# Designing a minibinder against bacterial ribonuclease H

Target, bacterial ribonuclease H: MIVGDVDKVVVYVDGGSRGNPGDSAFGVYACDSEDTPIAAFGGFLGTMTNNQAEYSALLAALEWAQSEGVQELHVRSDSQLMVRQMKGQYKVKSPNLRPLFEDAVQRADQFARFTIEHVYREGNVEADKLANLAMDSRGSVRGLP

Starting binder: QVEWDRTENVKYTVRAPSGRTYTLRYRIRYGRILGLPVVIVSPLPIPEGITKEELEEMIRNEPNEDVRIAAAFYLRQLQ

Backbone model:
């Protein structure tokens, strides 16, 4: 089913780097409210820290969801730090993360409803695979085979 | 909804070993996310009656990468 602009979408995000800083990539795996997969993509980010890659994955998901007209967005991430920061439970002290955090907050605020939660790595397998595929190819990933 | 550079709606007809014919429908969108060029393949509703085994065969043997990706989406929906 093609996603319209009305329903709740759940996205899984993962950002990873080989080194900190190092070559980095992101993965985004999206499902509708019936747990039907509707999109899977990833991209190569170049050199950044692992935390920057995690925020880049979130920003990619936010930009994608906005472009699809998503009204209610729920994000799942295995980055406890980013989740706590986006919930306002932990301050962003790092100068290299603050612009990404502020951008993510601004974009999240554009949705009728935005929520975010931590999941363990075992609950984030698809996003992790997409990030690894993007990392290995050093390019974009158009789906999850 | 923010503008994509291009959107294609694709129909792909496949004949299973059973002799049954299925029409796979999927969407390909071209654009930019985080300033990076992206191409995203998304499924349309699963064809009625298609089996896991038929989808697995498509994933293994279809020469078109986008068809393999669409079949993988359908397989995940059946699991």
């Amino acid at each position: 089913m093609i996603v319209g602009d009305v329903d709740k979408v759940v996205v899984y995000v993962d950002g990873g780097s080989r080194g900190n800083p190092g070559d980095s990539a992101f993965g985004v795996y999206a499902c509708d409210s019936e747990d039907t997969p509707i999109a899977a993509f990833g991209g190569f980010l170049g050199t950044m820290t692992n935390n920057q890659a995690e925020y880049s994955a979130l920003l990619a998901a936010l930009e994608w969801a906005q472009s699809e007209g998503v009204q209610e967005l729920h994000v799942r991430s295995d980055s406890q730090l980013m989740v706590r920061q986006m919930k306002g439970q932990y301050k962003v002290k790092s100068p290299n993360l603050r612009p990404l955090f502020e951008d993510a907050v601004q974009r999240a605020d554009q949705f009728a409803r935005f929520t975010i939660e931590h999941v363990y790595r075992e609950g984030n397998v698809e996003a992790d695979k997409l990030a690894n595929l993007a990392m290995d190819s050093r390019g974009s990933v158009r789906g999850l085979p | 909804q923010v503008e994509w550079d291009r959107t294609e709606n694709v129909k792909y007809t496949v004949r299973a070993p059973s002799g049954r014919t299925y029409t796979l429908r999927y969407r390909i969108r071209y654009g930019r996310i985080l300033g990076l060029p992206v191409v995203i393949v998304s499924p349309l509703p699963i064809p009625e009656g298609i089996t896991k085994e038929e989808l697995e065969e498509m994933i293994r043997n279809e020469p078109n990468e986008d068809v393999r990706i669409a079949a993988a989406f359908y397989l995940r929906q059946l699991q």

All structures and binding changes here are computed predictions for each variant, not measurements.

## The third strand and its flanking loops

For trial 1, consider P37D, V41I and E65P, which together are predicted to worsen binding. In the binder's third strand, V41 forms a backbone hydrogen bond with the target's R142, whereas I41 only grazes the target's A39 and A40. P65 gives up a faint contact with R142, and proline may also strain the binder's second helix. The starting design remains the template, the design that new replacements are made on and compared with.

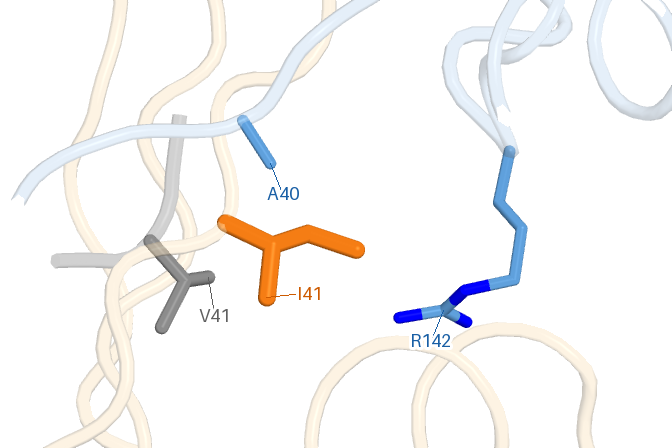
V41I near the target's A40 and R142, with the old side chain gray, the new one orange and target residues blue. Here and below, any dashes link polar atoms that lie close in one sampled model; the discussion ignores those that don't recur across predictions.

In trial 2, the P37D, V38I and V41I variant is much improved in predicted binding. Binder V38 has no stable contact, but the longer isoleucine reaches the target's F41, a good aromatic partner for a nonpolar side chain. Binder D37 makes a backbone hydrogen bond with the target's S140, and binder I40 now meets the target's W64. Since P37D and V41I also occur in trial 1, the difference lies in adding V38I, omitting E65P, or both. This variant becomes the template.

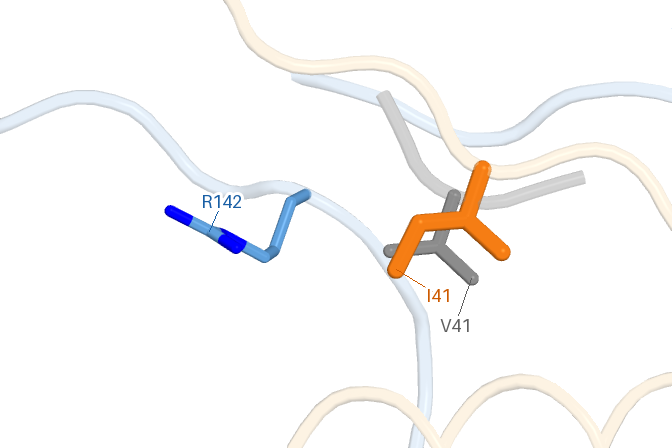
V41I beside the target's R142.

With L34M and P45W, in trial 3, the binder is expected to associate far less readily than the template. Binder L34 sits in a loop and nestles against the target's F26, S56, L59 and A60. The pose now shifts, leaving M34 against the target's E126 and L130. Position 45 has no lasting contact either way. Branched leucine may fit the original patch better than flexible methionine, though losing the proline could also matter.

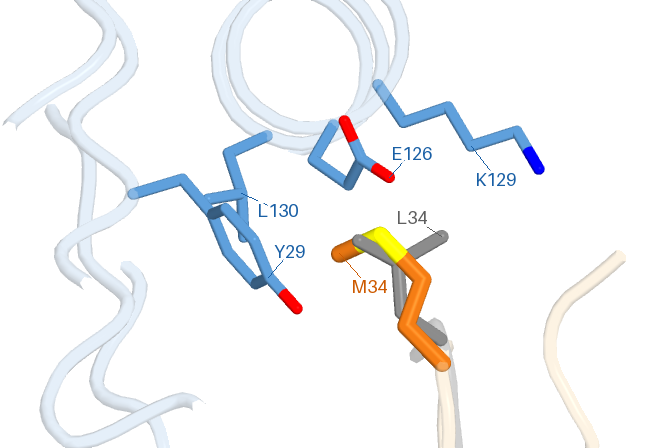
L34M near the target's Y29, E126, K129 and L130, with the old binder laid onto the new pose.

Trial 4, V39I with A72H, is a predicted loss for binding. Binder I39 leans on the target's R142 just as valine does. In the second helix, H72 keeps alanine's contact with the target's P145, hydrogen-bonds to its backbone and also reaches L144. These added contacts do not explain the loss.

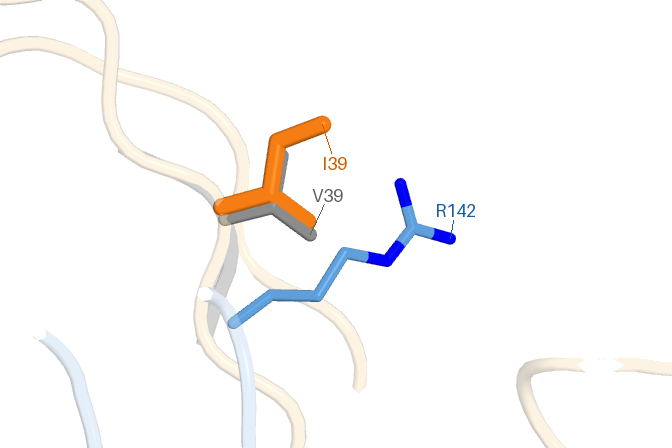
V39I beside the target's R142.

## The N-terminus and the second helix

In trial 5, predicted binding after V2A and K11A improves. Binder V2 rests against the target's E63 and S67, while A2 makes a backbone hydrogen bond with E63, and binder Q1 gains contact with the target's Q66. A smaller side chain may let the terminus settle closer to this polar stretch of helix. Position 11, in the first strand, makes no consistent contact, although removing its charge could contribute. Both replacements enter the template.

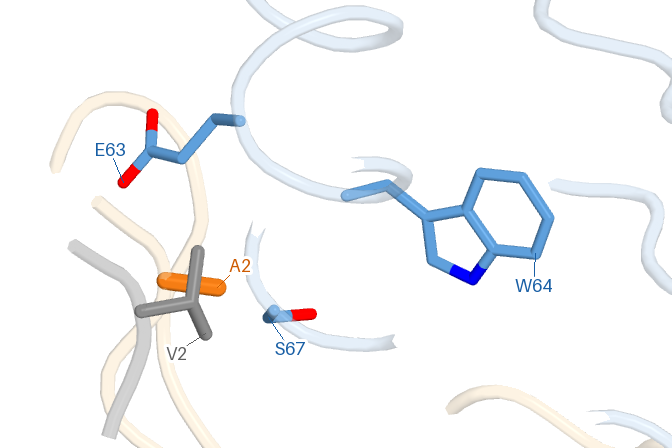
V2A near the target's E63, W64 and S67.

If the template receives I41T, A72S and F73L, as in trial 6, it is predicted to bind far less strongly. No reliable pose emerges, so only the old contacts can guide us. Binder I41 lies along the target's R142, and binder F73 covers the target's P37, I38, A39 and A40. Leucine may be too small for that broad patch, while threonine and serine add polar groups at previously nonpolar positions.

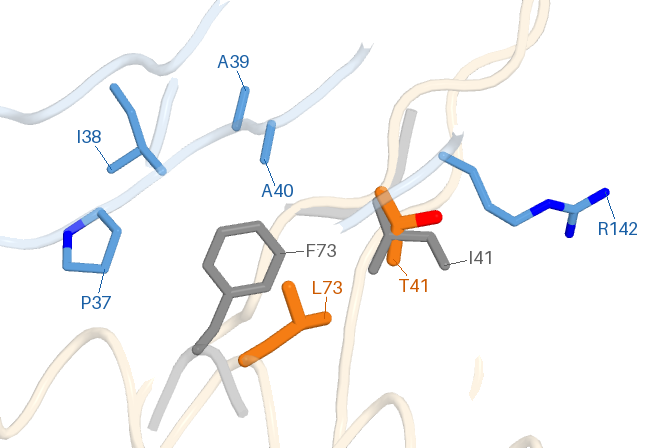
F73L and I41T near the target's P37, I38, A39, A40 and R142, with the variant laid onto the earlier pose.

## The loop before the third strand

For trial 7, consider R29M with L34A, a pair that greatly worsens predicted binding. Neutral methionine cannot keep the salt bridge from binder R29, in the second strand, to the target's E68. The binder adopts a different pose, with A34 against the target's Y29 instead of S56, L59 and A60. Both variants that replace L34 move the binder, suggesting that this leucine is an anchor, though neither changes it alone.

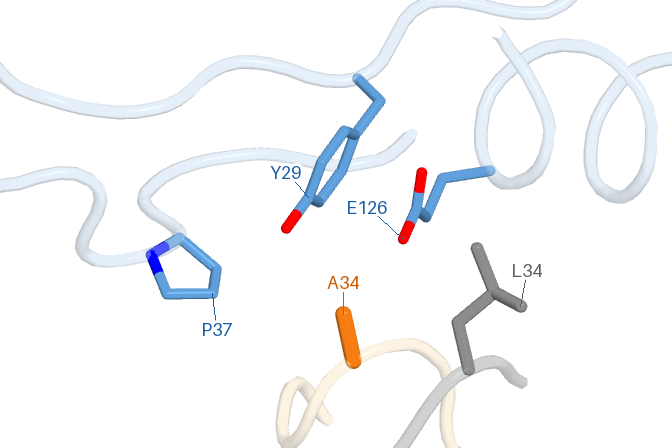
L34A near the target's Y29, P37 and E126, with the old binder laid onto the new pose.

Binding-wise, trial 8's I33V and L44G variant is predicted to be severely impaired. Binder I33 spans the target's F41, A60, E63 and W64. Valine, one carbon shorter, keeps only F41 and A60. After the third strand, glycine nearly abandons binder L44's contact with the target's I2. Both replacements probably leave less nonpolar surface buried.

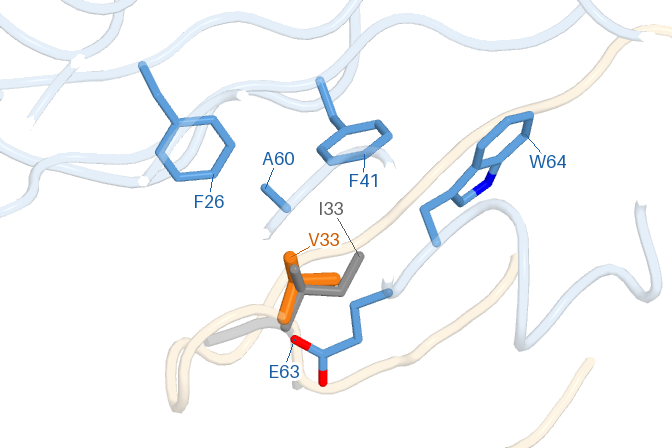
I33V among the target's F26, F41, A60, E63 and W64.

The L36E and P43I variant of trial 9 is expected to associate much less readily than the template. Binder L36 lies against the target's G43, whereas E36 only skims F44, G139 and S140, with no salt bridge for its charge. Unlike proline, binder I43 has a backbone NH, and it forms a backbone hydrogen bond with the target's I38. However, binder I33 loses the target's E63 and W64, so a disturbed loop may outweigh the new bond.

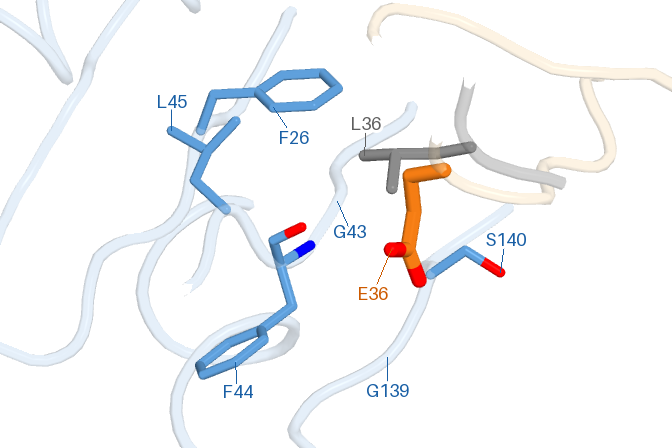
L36E near the target's F26, G43, F44, L45, G139 and S140.

## Position 42 and the N-terminus

Trial 10, A2K with S42L, is a large predicted loss for binding. The hydroxyl of binder S42 hydrogen-bonds to the backbone of the target's I38. Leucine cannot do this, and touches the target's I2 and A39 instead. Binder K2 loses the backbone bond to the target's E63, and binder W4 lets go of the target's S67. A lysine near an acidic residue is no guarantee of a salt bridge.

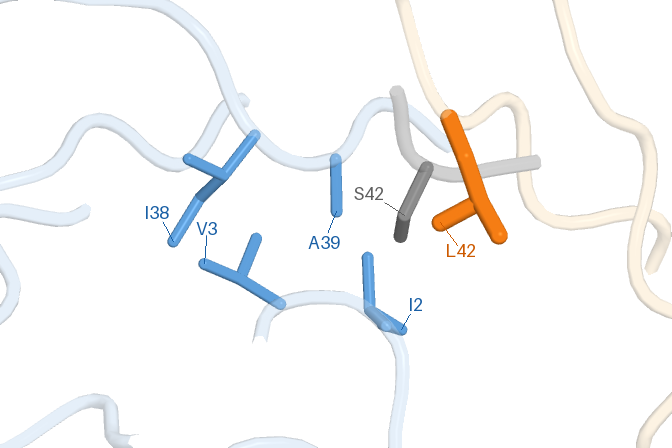
S42L near the target's I2, V3, I38 and A39.

In trial 11, computed binding after W4T, L36T and S42V deteriorates sharply. Binder T4 loses tryptophan's packing and hydrogen bond with the target's S67. Binder T36 only brushes the target's F44, and V42 has no hydroxyl to offer the target's I38 backbone. The salt bridge from binder R27 to the target's E68 also disappears, so the cost may be spread widely.

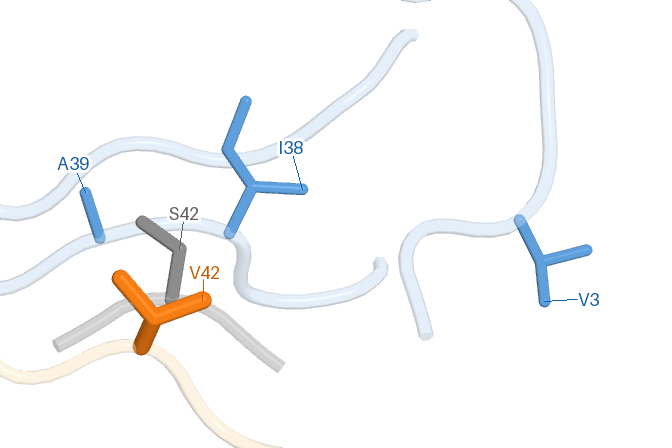
S42V near the target's V3, I38 and A39.

## Along the third strand

If V39Q and I41H are introduced, as in trial 12, the binder is expected to bind far less strongly. The prediction settles on no trustworthy pose. In the template, binder V39 and I41 both press against the target's R142. Arginine has a substantial hydrocarbon stem, and these branched, strand-favoring residues plausibly suit it better than polar glutamine and histidine do.

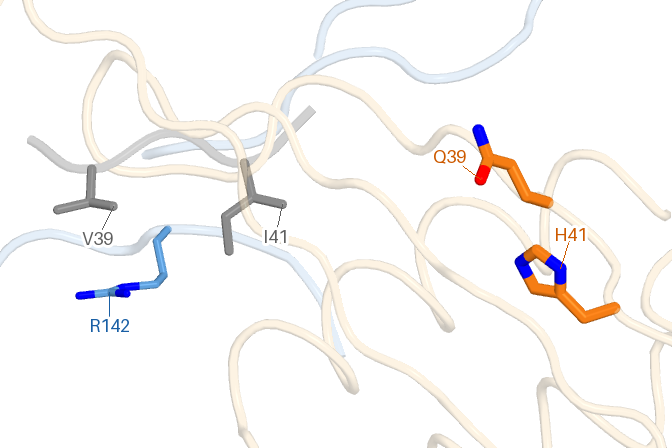
V39Q and I41H near the target's R142, with the variant laid onto the earlier pose.

For trial 13, consider I38L with I40V, which is predicted to improve binding. In the current template, binder I38 only grazes the target's F41, G42 and S140, but leucine sits firmly against F41 and S140. Binder V40 keeps the target's F41 while giving up W64. Binder D37 loses its bond to S140, but binder I41 gains a backbone hydrogen bond with the target's R142, and binder A72 and F73 settle against the target's L144. Redistributing bulk may seat the strand better. Both replacements join the template.

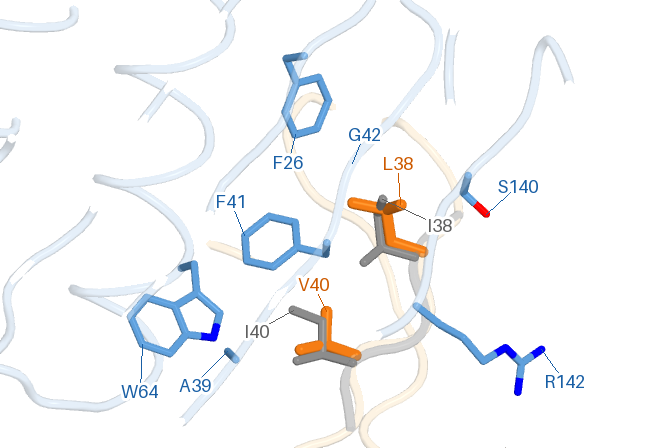
I40V and I38L near the target's F26, A39, F41, G42, W64, S140 and R142.

Trial 14's L36S and S42I variant is heavily impaired in predicted binding. Binder S36 turns a light contact into a hydrogen bond with the backbone of the target's F44. Binder I42, however, loses serine's bond to the target's I38, and binder I33 slips off the target's F41 and W64. Leucine, valine and isoleucine at position 42 all accompany large predicted losses, which points to the hydroxyl, although other replacements are always present.

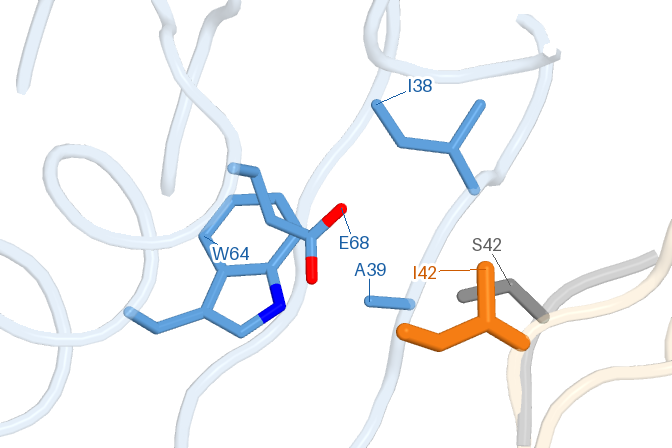
S42I near the target's I38, A39, W64 and E68.

With V40I, I41V and P43A, in trial 15, the binder is expected to associate less readily than the template. Binder I40 still meets the target's F41. Binder V41 keeps the backbone bond to the target's R142 but no longer packs against it, and A43 loses proline's contact with the target's I38. Thinner packing along the strand is a plausible cause.

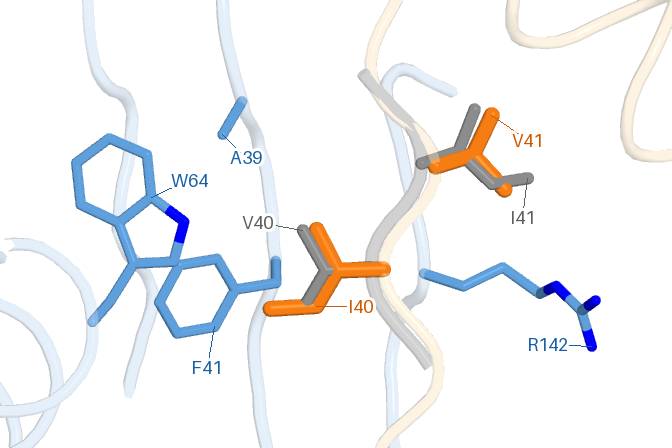
V40I and I41V near the target's A39, F41, W64 and R142.

## Position 33 and the neighboring strands

Trial 16, R27H with I33M, is a major predicted loss for binding. Shorter and mostly uncharged, binder H27 loses arginine's salt bridge with the target's E68 and its contact with M1. Binder M33 keeps the target's F41, E63 and W64 but misses A60, and neighboring L34 loses the target's S56. Both charge pairing and loop fit may suffer.

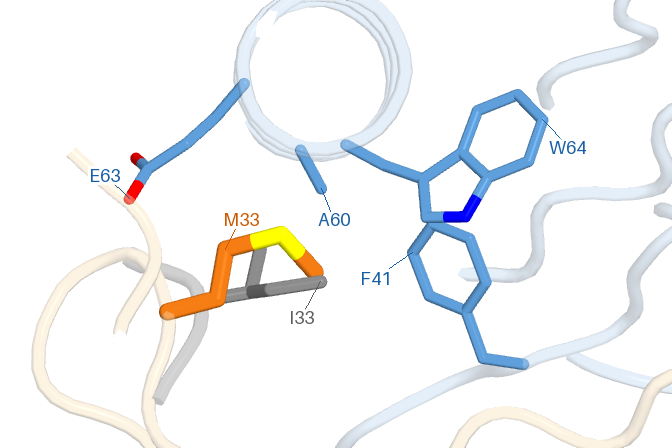
I33M among the target's F41, A60, E63 and W64.

In trial 17, predicted binding after I33L and V40A deteriorates greatly, and no dependable pose remains. Binder I33 and V40 both contact the target's F41 in the template. Leucine has isoleucine's size but branches elsewhere, and alanine is smaller than valine, so together they may leave that ring poorly covered.

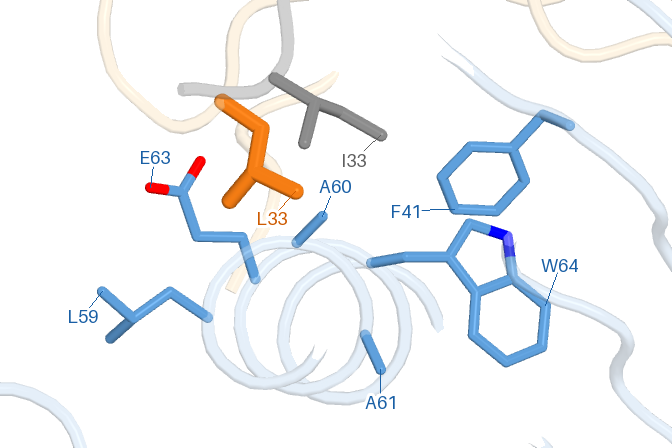
I33L near the target's F41, L59, A60, A61, E63 and W64, with the variant laid onto the earlier pose.

## The whole interface

The best design comes from trial 13 and differs from the start by V2A, K11A, P37D, V38L, I40V and V41I. Its modelled interface is confident, and its predicted binding is far better than the starting design's.

Final binder: QAEWDRTENVAYTVRAPSGRTYTLRYRIRYGRILGLDLVVISPLPIPEGITKEELEEMIRNEPNEDVRIAAAFYLRQLQ

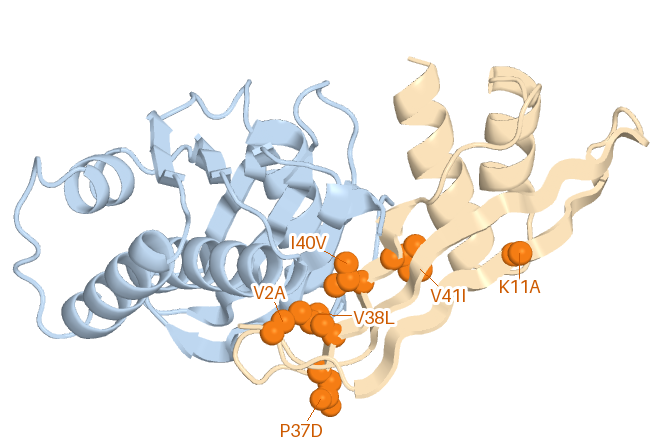
The final complex, with the target pale blue, the binder pale orange and side chains that differ from the start as orange spheres.

Because every trial combines replacements, the preferences at single positions are inferences. The predictions favor closely fitted nonpolar side chains on the target's F41 and the helix carrying L59, A60 and W64, supplied by binder I33, L34, L38 and V40. They favor branched nonpolar residues at binder positions 39 and 41 along the target's R142, which also forms a salt bridge with binder D66. The aromatic binder F73 covers the target's P37, I38, A39 and L144.

Around this core, the favored design keeps serine at binder position 42 for the target's I38 backbone, and arginines at 27 and 29 for the target's E68. At the binder's N-terminus, a small residue at 2 and tryptophan at 4 suit the target's E63 and S67.

The predictions disfavor variants that reshape binder I33 or L34, put polar side chains at 36, 39 or 41, shrink P43 or L44, or trade S42's hydroxyl for hydrocarbon. A new hydrogen bond is no assurance of better predicted binding, especially when the loop's nonpolar contacts loosen with it.